# Changing a nanobody against Streptobacillus dTTP/UTP pyrophosphatase

The starting design was a nanobody whose third binding loop, CDR3, lay alongside a strand of its target, the dTTP/UTP pyrophosphatase of Streptobacillus. All structures and effects described here came from a prediction model, and nothing was measured in a laboratory.

Target sequence: MKIYLASSSPRRKEILSMIINNFEIHVPKFDENEFNKKTNIKDPIELTLKLAEEKAVTAFNELKGIKDKLIISADTIVYFNKKIYGKGTNKEKSLKMLYELNNNVHEVITGVCIIYDDDIIKFTCKTKVYFANNSKETIEYYINNFSPFDKAGAYGIQDAGSILIEKIEGSYHNVMGLPIREVFNELRKIYEI

Starting nanobody: EVQLVESGGGLVQAGGSLRLFCAASGFTFGSTEMAWLRQAPGKRREWVATINPGGITEYADSVKDRFTISRDNAKNTVSLQMNSLKPEDTAIYFCARVERRTGDYVYIRYSYWGQGTQVTVSS

Structure prediction before any mutation:
């Protein structure tokens, strides 16, 4: 059985490596930005499941010449005040996102899709993240020194982003981008891990 | 052993109707959520409709008000009545068993796909 992580995220690679020694990266040719422009999905759970599934199915089809394959994909969003927060992409947008999340509780939701044979498994994991009442200077320090522009909500918990966070309720690895416990449990149903 | 066998596909003119059937065996059908999915040539698999054990249904926006999913627990069958068919409905239709948990941890598994049944809608 060949295992593929359908993600370009270095964080997801690191997380999956904790439980699997041998897997390959296959980044699907899926235009996430174009999908997000066209979609009318407003529910964050529905959106993360759909995006994870689209990535996994795309990778599965691109690898159709490979038999006995397992595809793992994920999509992670930050959800606060009925708004879905994507990547900050630049300093100005990232600052705005962090100011809005500051001194509030938001949810990090990761949708995961696993395809093995013709079976499709989709699930979400949700973690509550409590931002402290951070000074403007602390937020600016974080943005300027760590450039978290490729991360949902403009922060990463695994590095210096933890200076903004008072506590979490739920999976740490879910906030990083892959709920490893749930992934492990599903993989064990498919093969001996 | 779980088996799902789809039937009832065929060629139909736009505006026409077809009824698909799925025969299920190898599991406790009456307590299991069931779904129809479809795959058009060169396109990704798309969810169409779901029916839970209690008969509550959900539909993709693209088929709402045109398609009706139903189940017969005595015969272990799921059906899909497709009305007002469009060329865009052309696809292989697959029946699936659904395992679903909801709440803070949402889990959905579609499994045990049969051969599917081809539906072709001509304009």

Residues are numbered sequentially along each chain, not by an antibody scheme. The binder's Val106, Ile108 and Tyr110 paired backbone to backbone with target Thr124, Lys122 and Ile120, as neighbouring strands do in a sheet. Between them, Tyr107 rested on target Ile121, Phe123 and Glu186, and Arg109 formed a salt bridge with target Asp119. From the nanobody framework, Arg44 reached Glu54 on a target helix.

## Y105W and Y110W

The first mutant combined Y105W and Y110W in CDR3, and the predicted effect was negative. Tyr105 had lain against target Phe123 and Glu182, while Tyr110 had paired with the backbone of target Ile120. The model could not place the mutant reliably. Tryptophan may have been too bulky at either site, and the starting design remained the current lead.

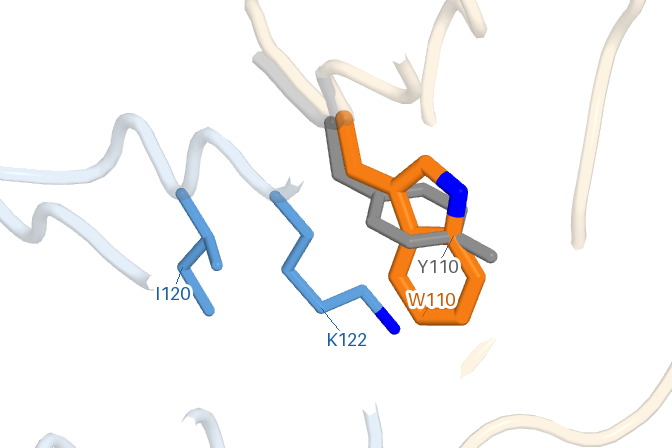
Y110W near target Ile120 and Lys122, with the old side chain in gray, the new one in orange and target residues in blue. Throughout, dashed lines are the polar contacts of just the one model drawn; only those that persist from model to model count as bonds in the text.

## V106W

With V106W, the nanobody was less likely to bind, by the model. Val106 had touched Ile45 on a target helix while its backbone hydrogen-bonded to target Thr124. No dependable arrangement emerged for the mutant. A double ring probably could not fit where a small branched side chain had sat without disturbing the strand pairing.

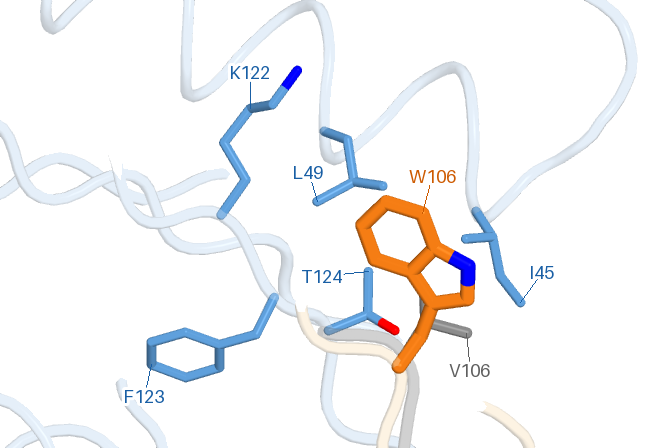
V106W among target Ile45, Leu49 and Thr124.

## I108Q and R109W

Pairing I108Q with R109W had a negative predicted effect. Ile108 had leaned on target Lys122, and Arg109 had joined its salt bridge to a contact with target Ile121. The mutant's position was uncertain. Either a polar group at 108 or the loss of positive charge at 109 could have been responsible.

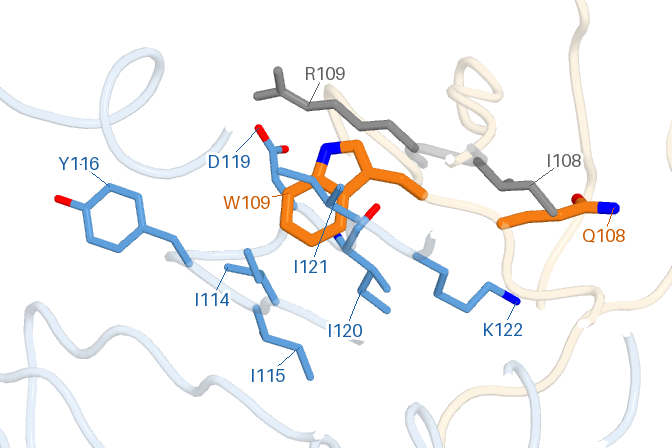
I108Q and R109W laid onto the earlier design's pose, near target Asp119, Ile121 and Lys122.

## Y107F and I108L

The model rated the mutant carrying Y107F and I108L less likely to bind. Tyr107 had hydrogen-bonded to target Glu186, which a phenylalanine side chain cannot do, and leucine moved the branch point of the side chain beside target Lys122. Without a trustworthy structure, the new contacts were unknown, as was each change's share of the loss.

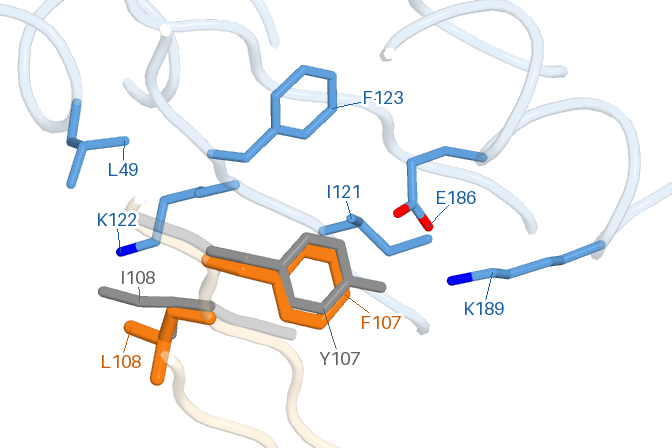
Y107F and I108L with target Leu49, Lys122, Phe123 and Glu186.

## Y110V

For Y110V alone, the predicted effect was positive. Val110 made the same backbone hydrogen bond to target Ile120 as the tyrosine had, so its contacts did not explain the gain. Valine branches close to the backbone and favors an extended strand, which may have steadied this part of CDR3. The mutant became the current lead, and Y110V was carried forward.

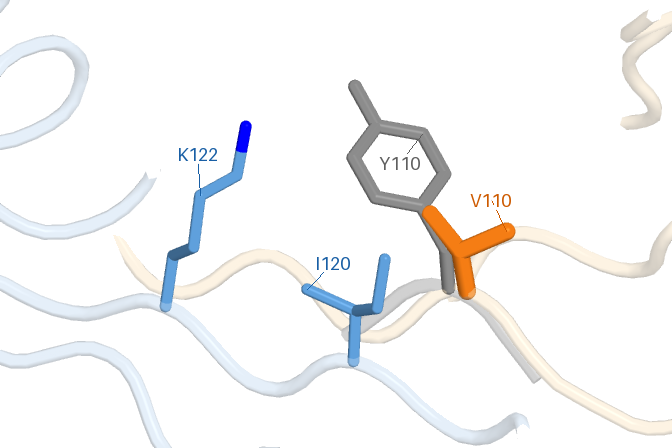
Y110V beside target Ile120 and Lys122.

## G103A and R109K

Adding G103A and R109K made the current lead less likely to bind, by the model. Gly103 had grazed target Ile45, whereas Ala103 had no lasting contact. Lys109 still touched target Ile121 but lost the salt bridge to target Asp119, although binder Tyr112 gained a backbone hydrogen bond to that aspartate. Arginine's reach may matter as well as its charge, but the alanine could also have restricted the loop.

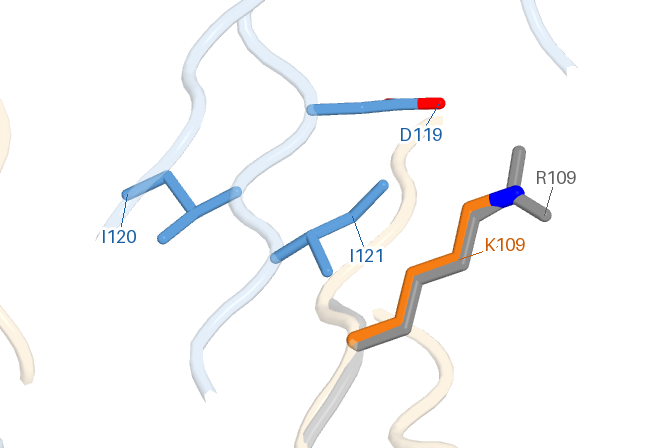
R109K next to target Asp119, Ile120 and Ile121.

## S31D and V110Y

S31D in CDR1, together with the reversion V110Y, had a strongly negative predicted effect. Ser31 had made no consistent contact, Val110 had paired with target Ile120, and the mutant could not be docked with confidence. The result agreed with a preference for valine at 110, though the added negative charge may have contributed.

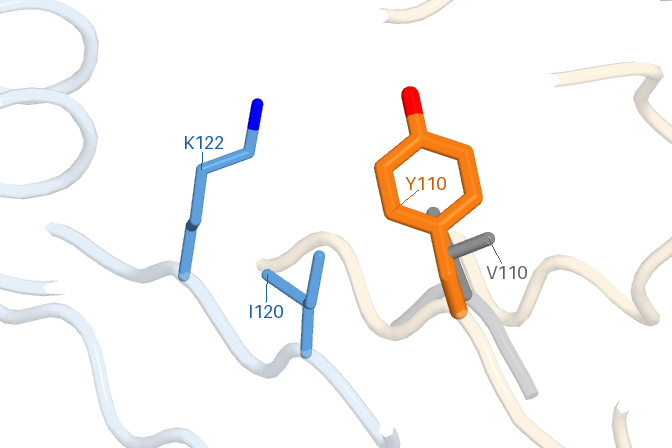
V110Y beside target Ile120 and Lys122.

## V106Q

By the model, V106Q left the nanobody far less likely to bind. In the current lead, Val106 nestled against target Ile45 and Leu49, and the mutant had no reliable placement. Glutamine's polar amide would probably be poorly satisfied on this hydrophobic patch. Taken with V106W, this suggested a need for a compact, nonpolar side chain.

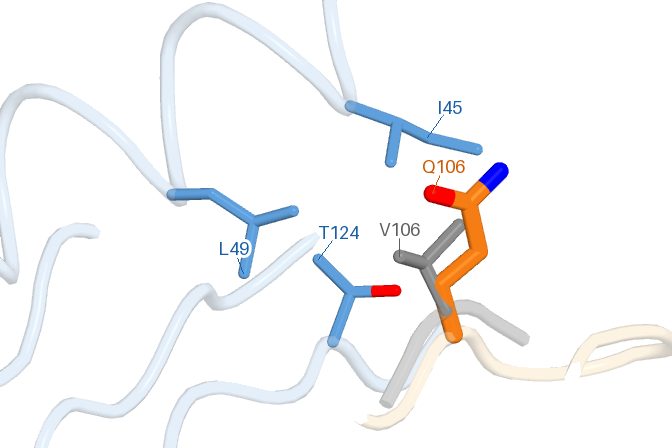
V106Q with target Ile45, Leu49 and Thr124.

## Y105W and I108Q

The predicted effect of Y105W with I108Q was strongly negative. Tyr105 only brushed target Thr124 and Cys125 in the current lead, while Ile108 met target Lys122 through both packing and backbone pairing. The model found no convincing complex. Both changes had appeared in earlier unfavorable pairs, but neither had been made alone, so the cause stayed unresolved.

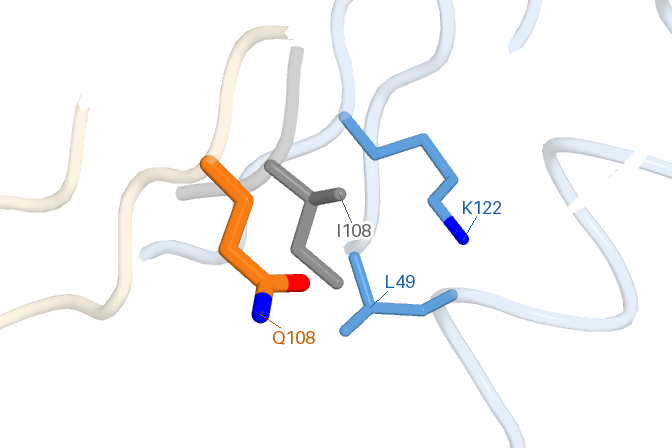
I108Q near target Leu49 and Lys122.

## I108Y

The single change I108Y gave a nanobody far less likely to bind, by the model. Ile108 had lain along target Lys122, whose hydrocarbon stem offers a nonpolar surface, but the contacts of Tyr108 could not be established. A long, rigid ring may have crowded a space that suited branched isoleucine.

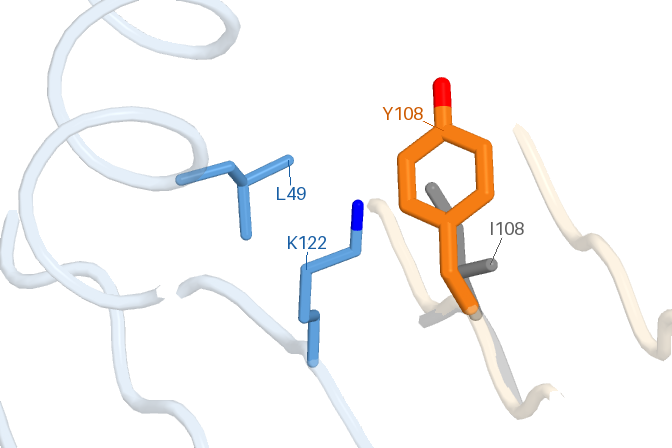
I108Y near target Leu49 and Lys122.

## V106I and Y107F

Combining V106I and Y107F produced a large negative predicted effect. The first change added a carbon beside target Ile45 and Leu49, and the second removed the hydroxyl that had bonded to target Glu186. Although both were chemically conservative, the model no longer settled on a pose. This pair alone could not show which mattered more.

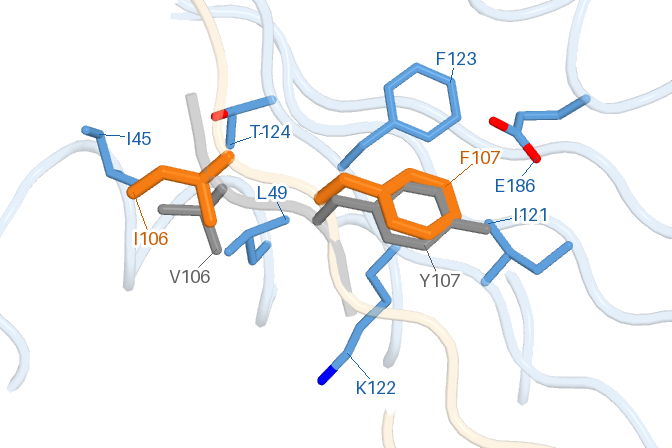
V106I and Y107F among target Ile45, Leu49, Phe123 and Glu186.

## Y105N and S111R

With Y105N and S111R, the nanobody was more likely to bind, by the model. Where Tyr105 had skimmed target Thr124 and Cys125, Asn105 sat against them and hydrogen-bonded to the backbone of target Lys126. Arg111 rested on target Asp119, which Ser111 had scarcely reached, and binder Tyr112 gained backbone pairing with target Asp118.

A short amide is well suited to bonding with an exposed backbone, and arginine plausibly complemented the acidic end of the target strand, although it formed no salt bridge. Neither change could be credited separately. Both joined Y110V in the current lead.

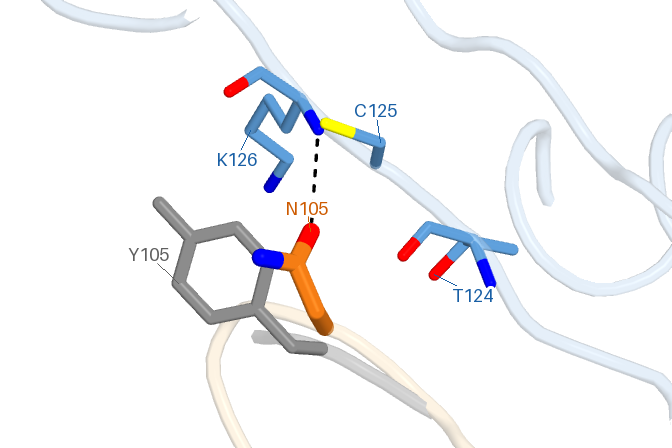
Y105N alongside target Thr124, Cys125 and Lys126.

## Y107W

On this new background, Y107W had a negative predicted effect. Trp107 kept the contacts with target Ile121, Phe123 and Glu186, including the hydrogen bond to the glutamate. It lacked the bond that Tyr107 made to target Lys189 in the current lead. A likely reason is that tyrosine's hydroxyl can both donate and accept hydrogen bonds, whereas tryptophan's ring NH only donates.

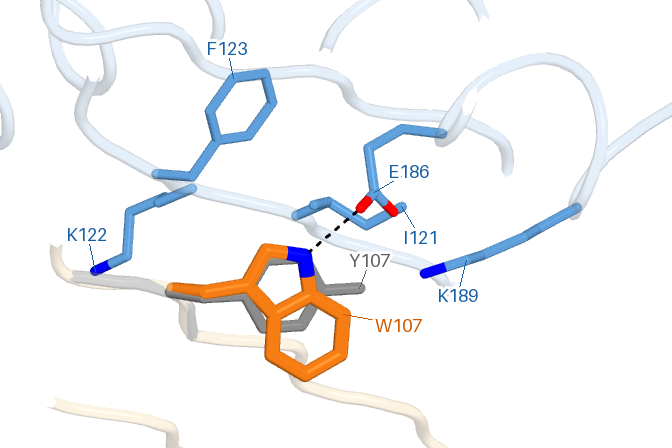
Y107W among target Ile121, Phe123, Glu186 and Lys189.

## V106I and Y107W

The model judged V106I plus Y107W less likely to bind. Ile106 reproduced valine's contacts with target Ile45, Leu49 and Thr124, while Trp107 again missed target Lys189. Since Y107W was unfavorable by itself, it was the more probable cause.

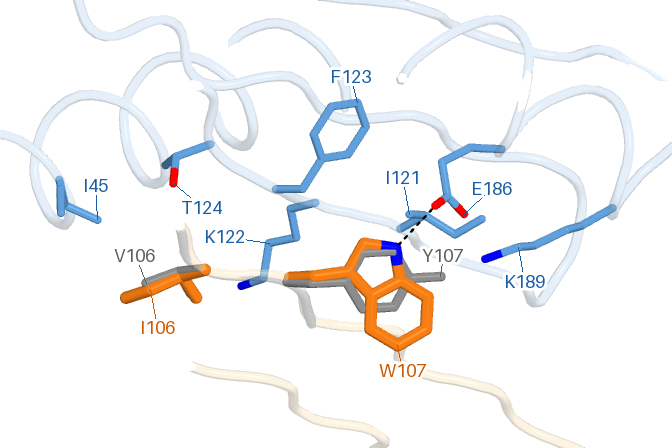
V106I and Y107W with target Ile45, Thr124, Glu186 and Lys189.

## I56S and Y107W

When I56S in CDR2 accompanied Y107W, the predicted effect was negative. Neither Ile56 nor Ser56 engaged the target steadily. Trp107 once more bonded to target Glu186 but not Lys189, and the change outside the interface did not make up for it.

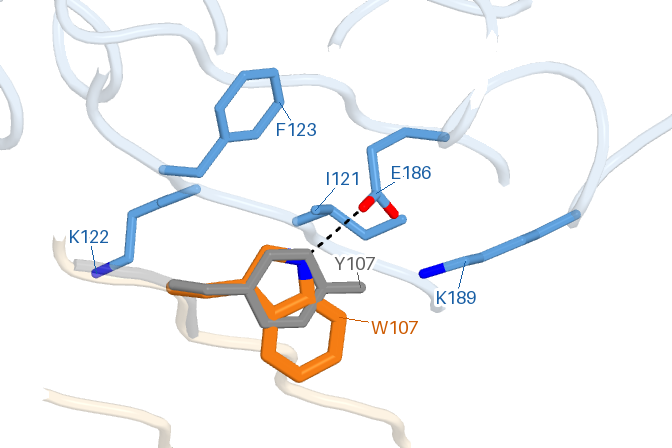
Y107W near target Phe123, Glu186 and Lys189.

## E99D and V106I

E99D with V106I was roughly neutral in its predicted effect. Binder position 99, in CDR3, had no stable target contact with either acid. Ile106 preserved valine's interactions, and binder Asn105 picked up a hydrogen bond to target Thr124. Isoleucine therefore seemed tolerable at 106 in this background, but neither change was kept.

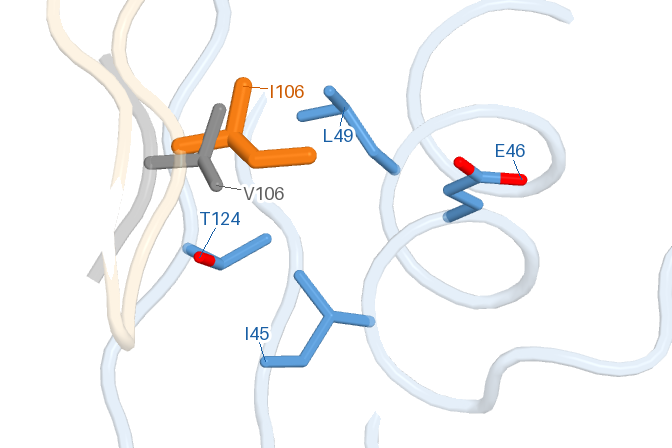
V106I beside target Ile45, Leu49 and Thr124.

## Y107F

Made alone, Y107F left the nanobody less likely to bind, by the model. Phe107 still lay against target Ile121, Phe123 and Glu186, but the hydrogen bonds to target Glu186 and Lys189 were gone. A new contact between binder Arg44 and target Asn61 did not compensate. This mutant isolated the hydroxyl, and suggested that its loss had also hurt the earlier pairs containing Y107F.

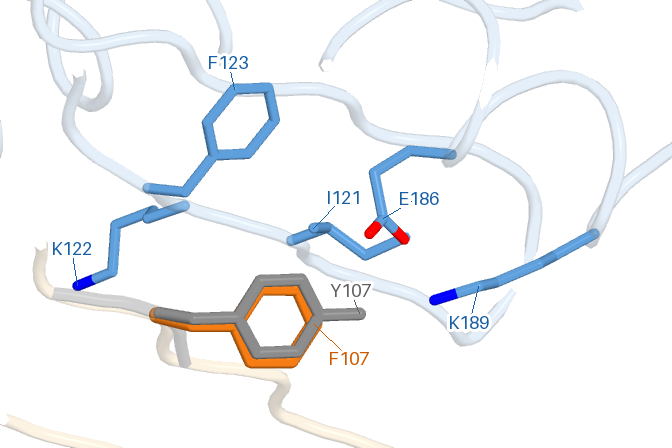
Y107F among target Ile121, Phe123, Glu186 and Lys189.

## Y107K

For Y107K, the predicted effect was strongly negative. Lys107 touched target Phe123 and formed a salt bridge with target Glu186, but it lost target Ile121 and brought its positive charge close to target Lys189. Binder Arg101 no longer sat near that same lysine. The salt bridge apparently could not repay the missing ring and the new repulsion.

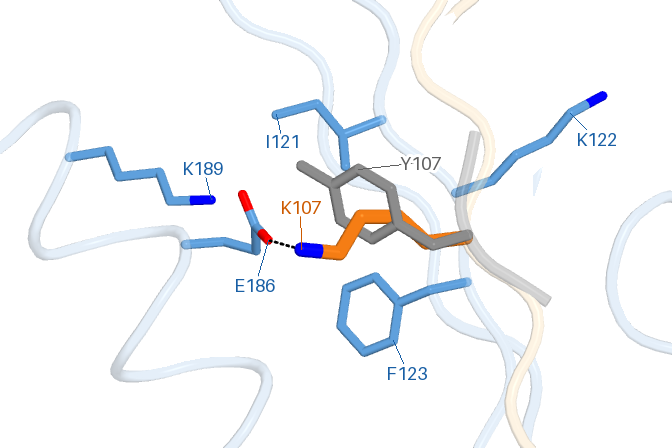
Y107K among target Ile121, Phe123, Glu186 and Lys189.

## The design carrying Y105N, Y110V and S111R

The best design overall carried Y105N, Y110V and S111R. By the model, it was far more likely to bind than the starting nanobody, although its interface was predicted with only moderate confidence.

Final nanobody: EVQLVESGGGLVQAGGSLRLFCAASGFTFGSTEMAWLRQAPGKRREWVATINPGGITEYADSVKDRFTISRDNAKNTVSLQMNSLKPEDTAIYFCARVERRTGDNVYIRVRYWGQGTQVTVSS

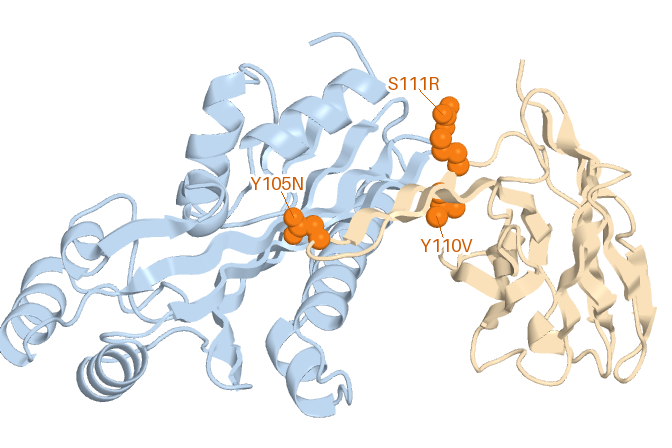
The whole final complex, with the target in pale blue, the binder in pale orange and the side chains that differ from the start as orange spheres.

## What this target wants from a binder

The predictions favored an extended CDR3, with binder positions 105 to 112 running along target Asp118 to Lys126. Branched aliphatic side chains suited the backbone-paired core: valine or isoleucine at 106 against target Ile45 and Leu49, isoleucine at 108 and valine at 110. Tyrosine was preferred at 107, where its ring covered target Ile121 and Phe123 and its hydroxyl reached target Glu186 and Lys189. Arginines at 109 and 111, facing target Asp119, and asparagine at 105 completed the pattern, though the evidence for these came from paired changes.

The predictions argued against large aromatic residues at 106, 108 and 110, glutamine on the hydrophobic patch at 106, and every replacement tried for Tyr107, even phenylalanine.